Designing a minibinder for the phosphocarrier protein HPr

Our target is the phosphocarrier protein HPr from Bacillota: MKQATLKLTNRLGLHARPAAQFVQTAAKFSSKVTLTGNNKTVDAKSVLSVMTMGLTGGMEVTLIAEGEDEAACIAALSELIESQFGEE

Our starting binder is: SYLKLFESLPEEFEEIGSELSPKTQWRVILNLRELLQWFREEEDDSDEAKEERKALKKAFRFIAKEMLERFPDADDEDGVDKEEVKEEYKEFQ

The two are predicted to dock like this:
Amino acid sequence: MKQATLKLTNRLGLHARPAAQFVQTAAKFSSKVTLTGNNKTVDAKSVLSVMTMGLTGGMEVTLIAEGEDEAACIAALSELIESQFGEE
Amino acid sequence: SYLKLFESLPEEFEEIGSELSPKTQWRVILNLRELLQWFREEEDDSDEAKEERKALKKAFRFIAKEMLERFPDADDEDGVDKEEVKEEYKEFQ
Repeated sequence: MKQATLKLTNRLGLHARPAAQFVQTAAKFSSKVTLTGNNKTVDAKSVLSVMTMGLTGGMEVTLIAEGEDEAACIAALSELIESQFGEE
Repeated sequence: SYLKLFESLPEEFEEIGSELSPKTQWRVILNLRELLQWFREEEDDSDEAKEERKALKKAFRFIAKEMLERFPDADDEDGVDKEEVKEEYKEFQ
């Protein structure tokens, strides 16, 4: 099991395109991935669920991955968040 | 590609959508609308991009219809503009 806690620094957070990018990235891994934030915990591989969380910029999120590729999964998702989903 | 992700949205909504508050469902609709706008601005003419946009439009129409049927009196105290959603639903018919 691997875990990371990060802050969303892009203005709109995990909304619309960032949410789709996040979920698609998570789906590349076989690990079970959960996303916690805004007092909700959801399956990180469900874009519908992620969109319901209302995660905006400045909020903290916790990623938990469990599986054979858990370390790579956490690294990829953390990098996506740290790069602000490629937003300028 | 996002195709699989977008194609699964109506089924996911059928499974959990009834448990969502009207406010949360409106947030989903607004997220999908913004995604549609982003894909329109991308100017990607590939077959894959066209299929992704088609799947996303289908998901938007399905979810917007369900919201309007389930919560016809959604409260605008949550910043929800029911008439705006109705107009956008008609636009994507």

Every structure and every verdict on binding here comes from computation, and nothing has been measured.

1. Against the starting design, our first reference, Glu12 to Gln with Leu32 to Phe is predicted to leave a poorer binder. Gln12 keeps the hydrogen bond to the target's Ser46 and the contact with its Leu48, and Phe32 lies against the target's Met51, as the leucine does. Farther away, binder Leu5 loses target Val23. So little changes that the contacts hardly explain the drop, and we keep neither mutation.

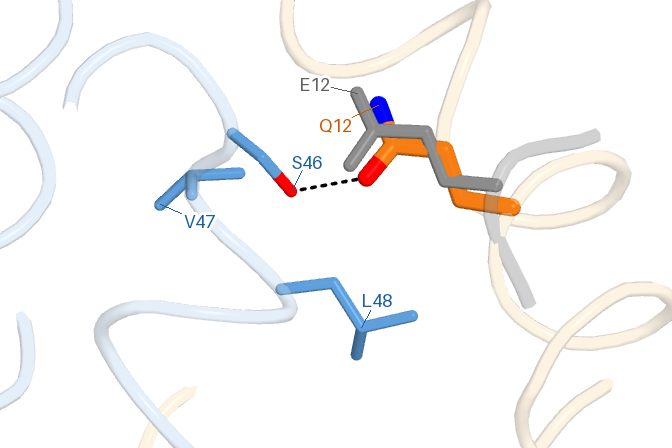
Glu12 to Gln beside target Ser46, Val47 and Leu48, with the old side chain gray, the new one orange and target residues blue. In every panel, a dashed line is a polar contact in that particular model; the text goes by what most predictions agree on, which may be fewer bonds.

2. With Thr24 changed to Glu, the binder's hold on the target is expected to tighten. In the binder's second helix, the threonine simply rests against target Thr52. Glutamate keeps that contact and, being longer and negatively charged, forms a salt bridge with target Lys40, the likely source of the gain. Binder Arg27 also picks up target Met53, while binder Leu35 loses target Ala20. This variant becomes the reference.

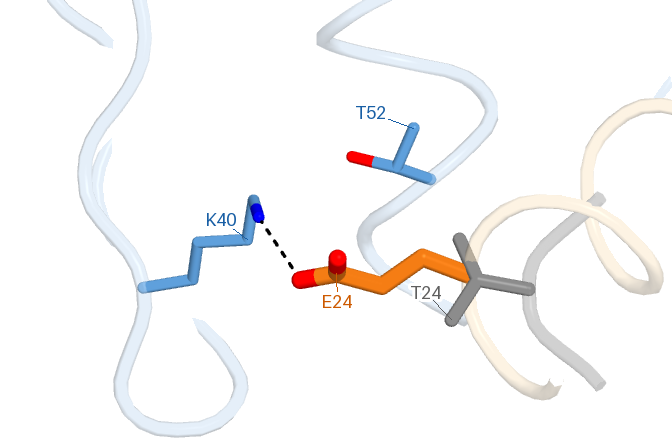
Thr24 to Glu, with target Lys40 and Thr52.

3. The variant combining Leu30 to Phe and Asn31 to Leu falls far below the reference in predicted binding. Binder Leu30 only grazes target His15, and Phe30 makes no lasting contact. Binder Asn31, though, hydrogen-bonds to target His15 and to the backbone of target Ala16 and Met51. Leucine is similar in size but has no amide to make those bonds, and retains only a contact with Met51. That is the likelier cause, although the mutations come together. The reference stays.

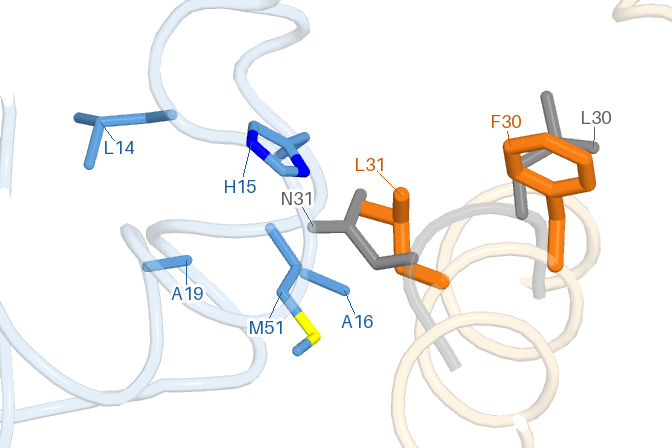
Asn31 to Leu and Leu30 to Phe, near target His15, Ala16 and Met51.

4. Compared with the reference, Glu12 to Leu plus Glu24 to Phe is predicted to make a far poorer binder. The variant cannot be placed reliably on the target, so we have only the old contacts to go on. Binder Glu12 hydrogen-bonds to target Ser46 and the backbone of target Leu48, and binder Glu24 pairs with target Lys40. Hydrocarbon side chains can do neither job, so the variant plausibly loses two polar anchors at once. We discard it.

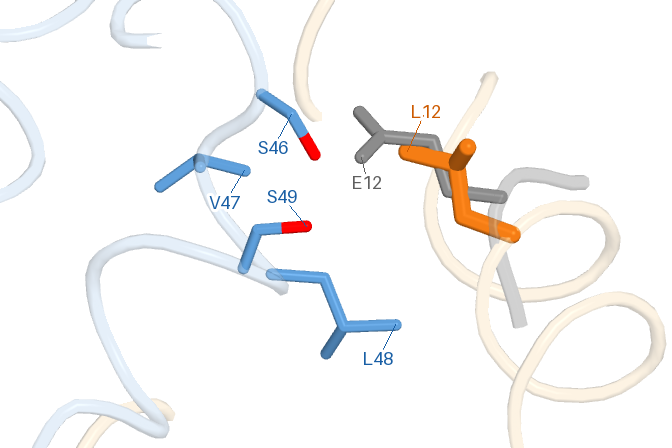
Glu12 to Leu, beside target Ser46, Val47 and Leu48.

5. Once Val28 becomes Asn, the modelled hold loosens greatly. The valine, in the binder's second helix, nestles among the target's Leu48, Met51 and Thr52, whereas asparagine touches only Leu48. Binder Leu20 and Arg27 also lose contacts with target Thr52 and Met53, respectively, and a new salt bridge from binder Glu42 to target Arg17 does not make up for it. An amide probably sits badly in this largely nonpolar patch. We keep the valine.

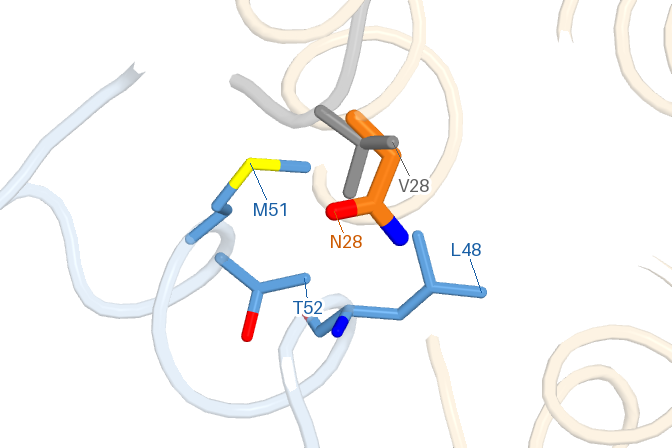
Val28 to Asn, among target Leu48, Met51 and Thr52.

6. The Leu35 to Phe variant roughly matches the reference in predicted binding. Leucine, further along the same helix, lies against target Ala16 and Arg17. The ring keeps both and adds target Ala20, while binder Leu5 trades target Val23 for Gln24. There seems to be room for a larger hydrophobic side chain here, but no clear reward, so the reference is unchanged.

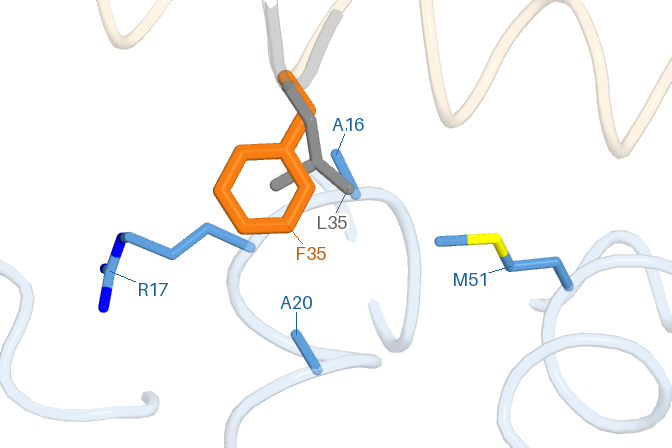
Leu35 to Phe, near target Ala16, Arg17 and Ala20.

7. Relative to the reference, Leu5 to Ala with Arg27 to Lys is predicted to leave a much poorer binder. Leu5, in the binder's first helix, covers target Ala20, Val23 and Val47, and the short alanine only brushes Val47. Binder Arg27 hydrogen-bonds to the backbone of target Thr52 and lies along target Thr52, Met53 and Gly54. Lysine gives all that up and puts its positive charge near the target's positive Lys40. Either loss could matter, and neither mutation is kept.

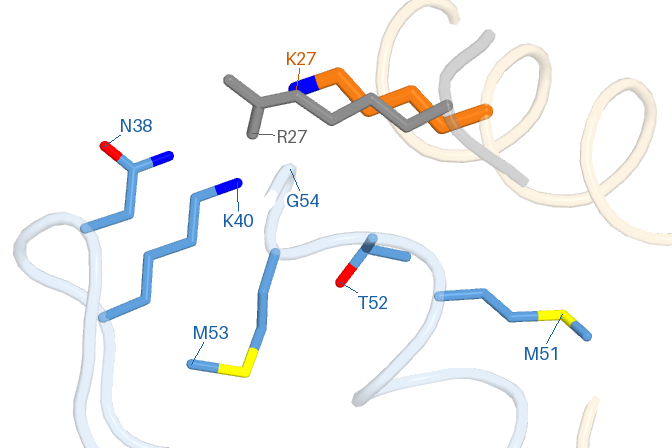
Arg27 to Lys, with target Lys40, Thr52, Met53 and Gly54.

8. When Ser1 to Lys, Tyr2 to Asp and Leu9 to Ile are all present, the hold is expected to loosen. The binder's first residue bonds to target Gln24 through its backbone, so lysine preserves that link. Asp2 hydrogen-bonds to the same glutamine but lacks the ring that covers target Ala20. Ile9 keeps target Val47 and loses Leu48. Reduced hydrophobic contact may explain the decline, though we cannot assign it to one mutation. The reference stands.

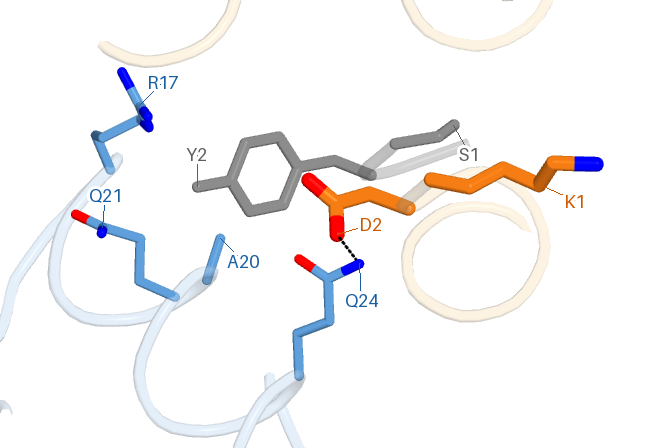
Tyr2 to Asp and Ser1 to Lys, near target Ala20, Gln21 and Gln24.

9. Predicted binding of the Val28 to Asp variant trails the reference by a wide margin. Like asparagine, aspartate holds on to target Leu48 but loses target Met51 and Thr52, and binder Asn31 also loses its close packing with target His15. Since the neutral and the charged replacement both fare badly, polarity or the loss of valine's shape is a better explanation than charge alone. Val28 stays.

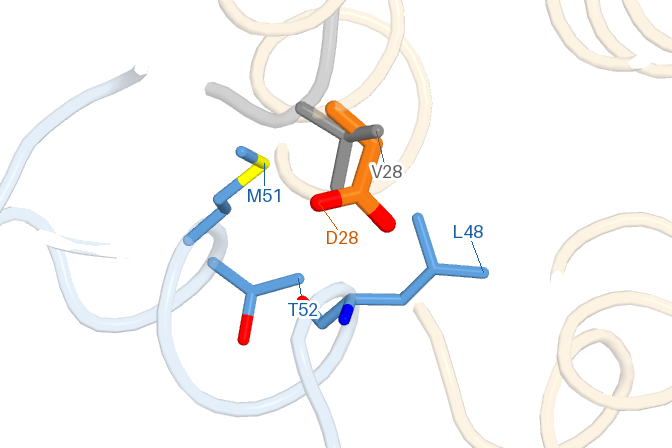
Val28 to Asp, among target Leu48, Met51 and Thr52.

10. Against the reference, Leu5 to Ile with Asn31 to Thr is predicted to give a far poorer binder. Ile5 remains well engaged, keeping target Val23 and Val47 and exchanging Ala20 for Gln24. Thr31 touches target Ala16 and Met51 but makes none of the asparagine's hydrogen bonds. Those missing bonds are again the main suspect, and they suggest that being polar is not enough without the right reach. We drop both mutations.

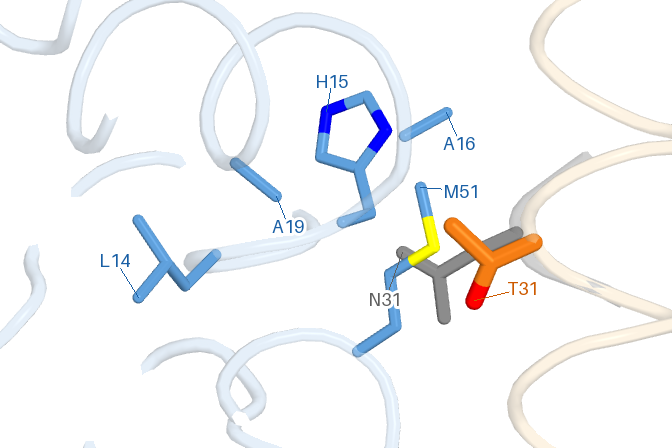
Asn31 to Thr, near target His15, Ala16 and Met51.

11. With Tyr2 to Phe and Pro10 to Leu in place, the computed hold tightens. Near the binder's N-terminus, the tyrosine lies against target Ala20 and Gln24. Without the hydroxyl, the ring also reaches target Arg17 and Gln21, and binder Leu9 gains target Met51. Position 10 makes no lasting target contact either way, but replacing a proline could steady the first helix, so the credit may be shared. Both mutations enter the reference.

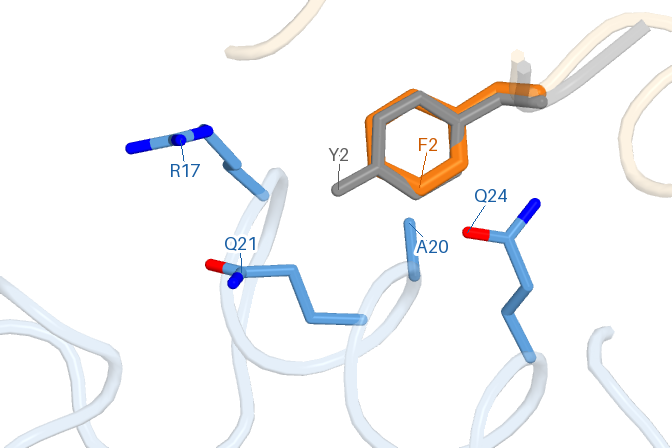
Tyr2 to Phe, with target Arg17, Ala20, Gln21 and Gln24.

12. The variant carrying Met67 to Phe, Leu68 to Tyr and Glu88 to Tyr outperforms the reference in predicted binding. These positions lie in the binder's third and fourth helices, and none has a lasting target contact before or after. At the interface, binder Leu9 merely loses target Met51 again, so the contacts do not explain the gain. The aromatic rings might affect the binder's own fold, but that is conjecture. We carry all three forward.

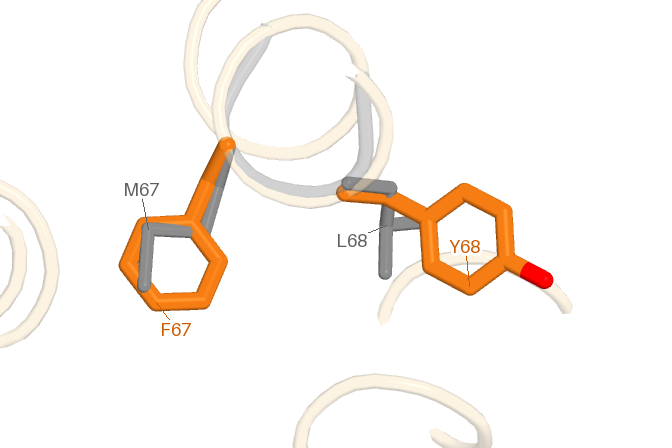
Met67 to Phe and Leu68 to Tyr, with no target residue near enough to be drawn.

13. Next to the reference, Asn31 to His with Leu35 to Lys is predicted to leave a much poorer binder. No dependable bound arrangement emerges. A bulkier histidine may be unable to reproduce the asparagine's bonds to target His15, Ala16 and Met51. Lysine, meanwhile, brings a positive charge where the leucine rests against the target's positive Arg17. Both explanations are plausible, and we retain the reference.

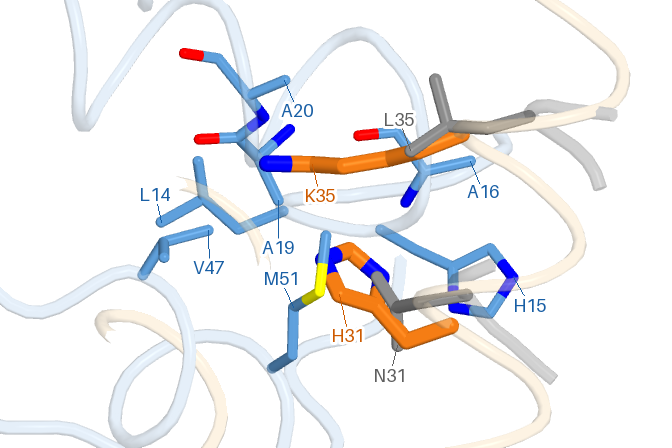
Asn31 to His and Leu35 to Lys, laid onto the reference's pose near target His15, Ala16 and Met51.

14. If Glu24 goes back to Thr and Asn31 becomes Gln, the predicted hold loosens. Thr24 still touches target Thr52 but gives up the salt bridge to target Lys40. Gln31 preserves the bonds to the backbone of target Ala16 and Met51, while the bond to target His15 passes to binder Glu34. The retained amide may be why this decline is milder than with the other changes at position 31, and undoing variant 2 could account for it alone. Neither mutation is adopted.

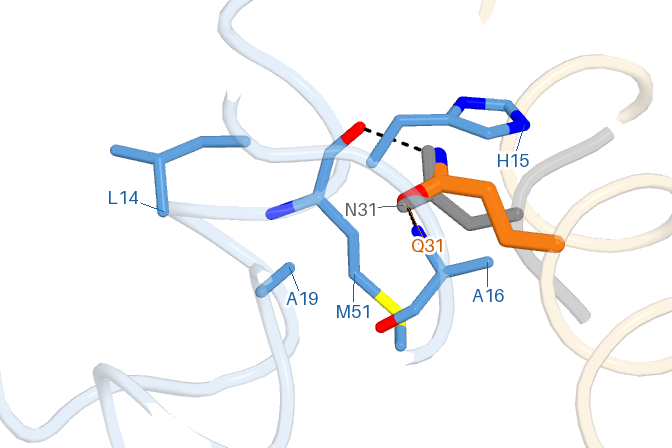
Asn31 to Gln, near target His15, Ala16 and Met51.

15. The variant with Glu12 to Arg, Ile16 to Met and Glu34 to Thr lags far behind the reference in predicted binding. Its position on the target is too uncertain for us to read contacts. In the reference, binder Glu12 bonds to target Ser46 and the Leu48 backbone, binder Ile16 touches that leucine, and binder Glu34 lies against target His15 and Ala16. Arginine's side chain cannot accept hydrogen bonds as glutamate's does, which makes it a suspect, though only one of three. The reference stays.

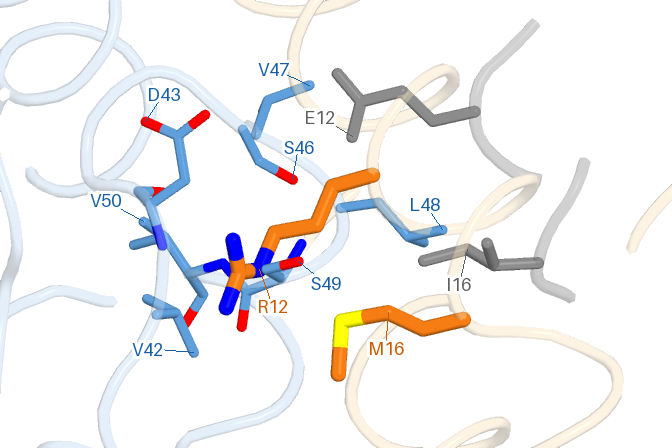
Glu12 to Arg and Ile16 to Met, laid onto the reference's pose near target Ser46, Val47 and Leu48.

16. Against the reference, Arg27 to Asn with Leu35 to Asp is predicted to yield a far poorer binder. Asn27 avoids arginine's like-charge approach to target Lys40 and keeps the bond to the target's Thr52 backbone, but loses its Met53. Asp35 hydrogen-bonds to target His15 and the backbone of target Ala16 and Arg17. At the N-terminus, however, binder Ser1 and Phe2 both let go of target Gln24, and Phe2 loses Gln21 too. The new bonds apparently cannot repay the lost packing and the cost of shedding water from a charge. We keep neither mutation.

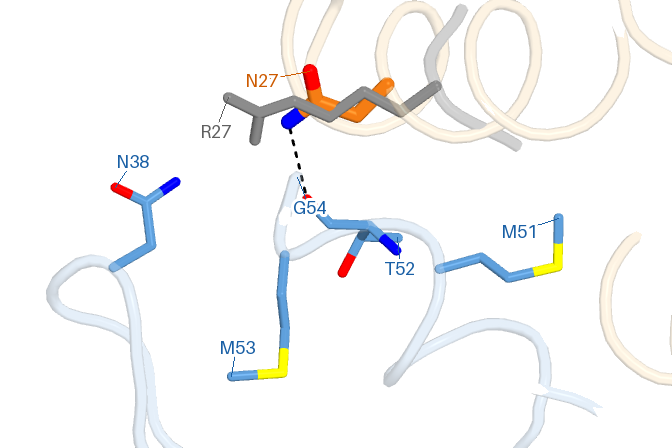
Arg27 to Asn, with target Thr52, Met53 and Gly54.

17. Provided Glu12 to Gln and Ile16 to His are present, the binder's hold is expected to tighten. Gln12 keeps glutamate's bonds to target Ser46 and the Leu48 backbone, and adds one to the backbone of target Val47. His16 gives up isoleucine's contact with target Leu48 and makes no lasting replacement. The extra bond may help, but Gln12 also appears in the poorer variant 1, so its value may depend on its companions. Both mutations are kept.

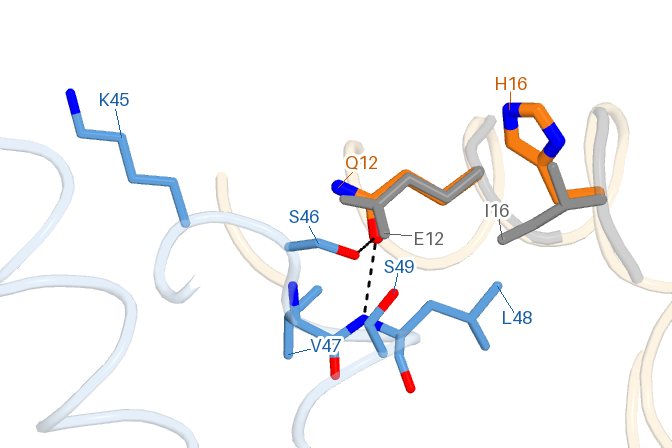
Glu12 to Gln and Ile16 to His, beside target Ser46, Val47 and Leu48.

Variant 17 is our best design overall, with a confidently modelled interface and far better predicted binding than the start. It carries Tyr2 to Phe, Pro10 to Leu, Glu12 to Gln, Ile16 to His, Thr24 to Glu, Met67 to Phe, Leu68 to Tyr and Glu88 to Tyr.

Its sequence is: SFLKLFESLLEQFEEHGSELSPKEQWRVILNLRELLQWFREEEDDSDEAKEERKALKKAFRFIAKEFYERFPDADDEDGVDKEEVKEYYKEFQ

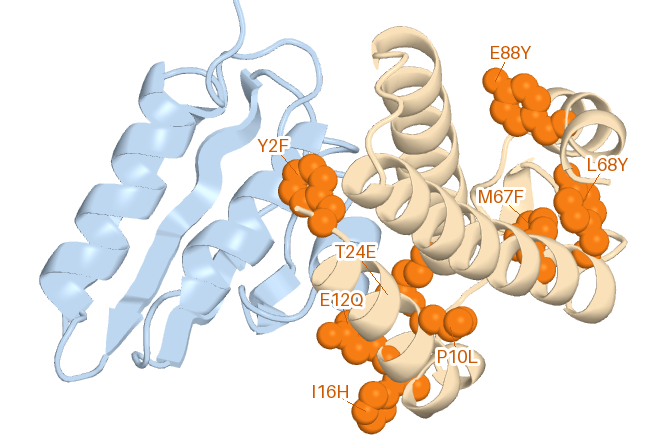
The whole final complex, with the target pale blue, the binder pale orange and side chains that differ from the start as orange spheres.

So what does HPr want from a binder? The predictions favor hydrophobic cover over its Ala20, Val23, Val47, Leu48 and Met51. On the binder, that means an aromatic ring at position 2, leucines at 5, 9 and 32, Phe13 and, most clearly, valine at 28. Leucine and phenylalanine serve about equally at 35, beside target Ala16 and Arg17.

Around that core, they favor well-placed polar groups: binder Asn31 for target His15 and the nearby backbone, glutamine or glutamate at 12 for target Ser46, Arg27 along target Thr52 to Gly54, and Glu24 opposite target Lys40. That last is the only predicted gain we can trace to a single mutation.

The clearest thing to avoid is a polar side chain such as asparagine or aspartate at binder position 28. The predictions also disfavor replacing Asn31 or Arg27, shrinking Leu5, putting a charge at 35, or putting leucine or arginine at 12, although each of those lessons comes from variants with several mutations at once.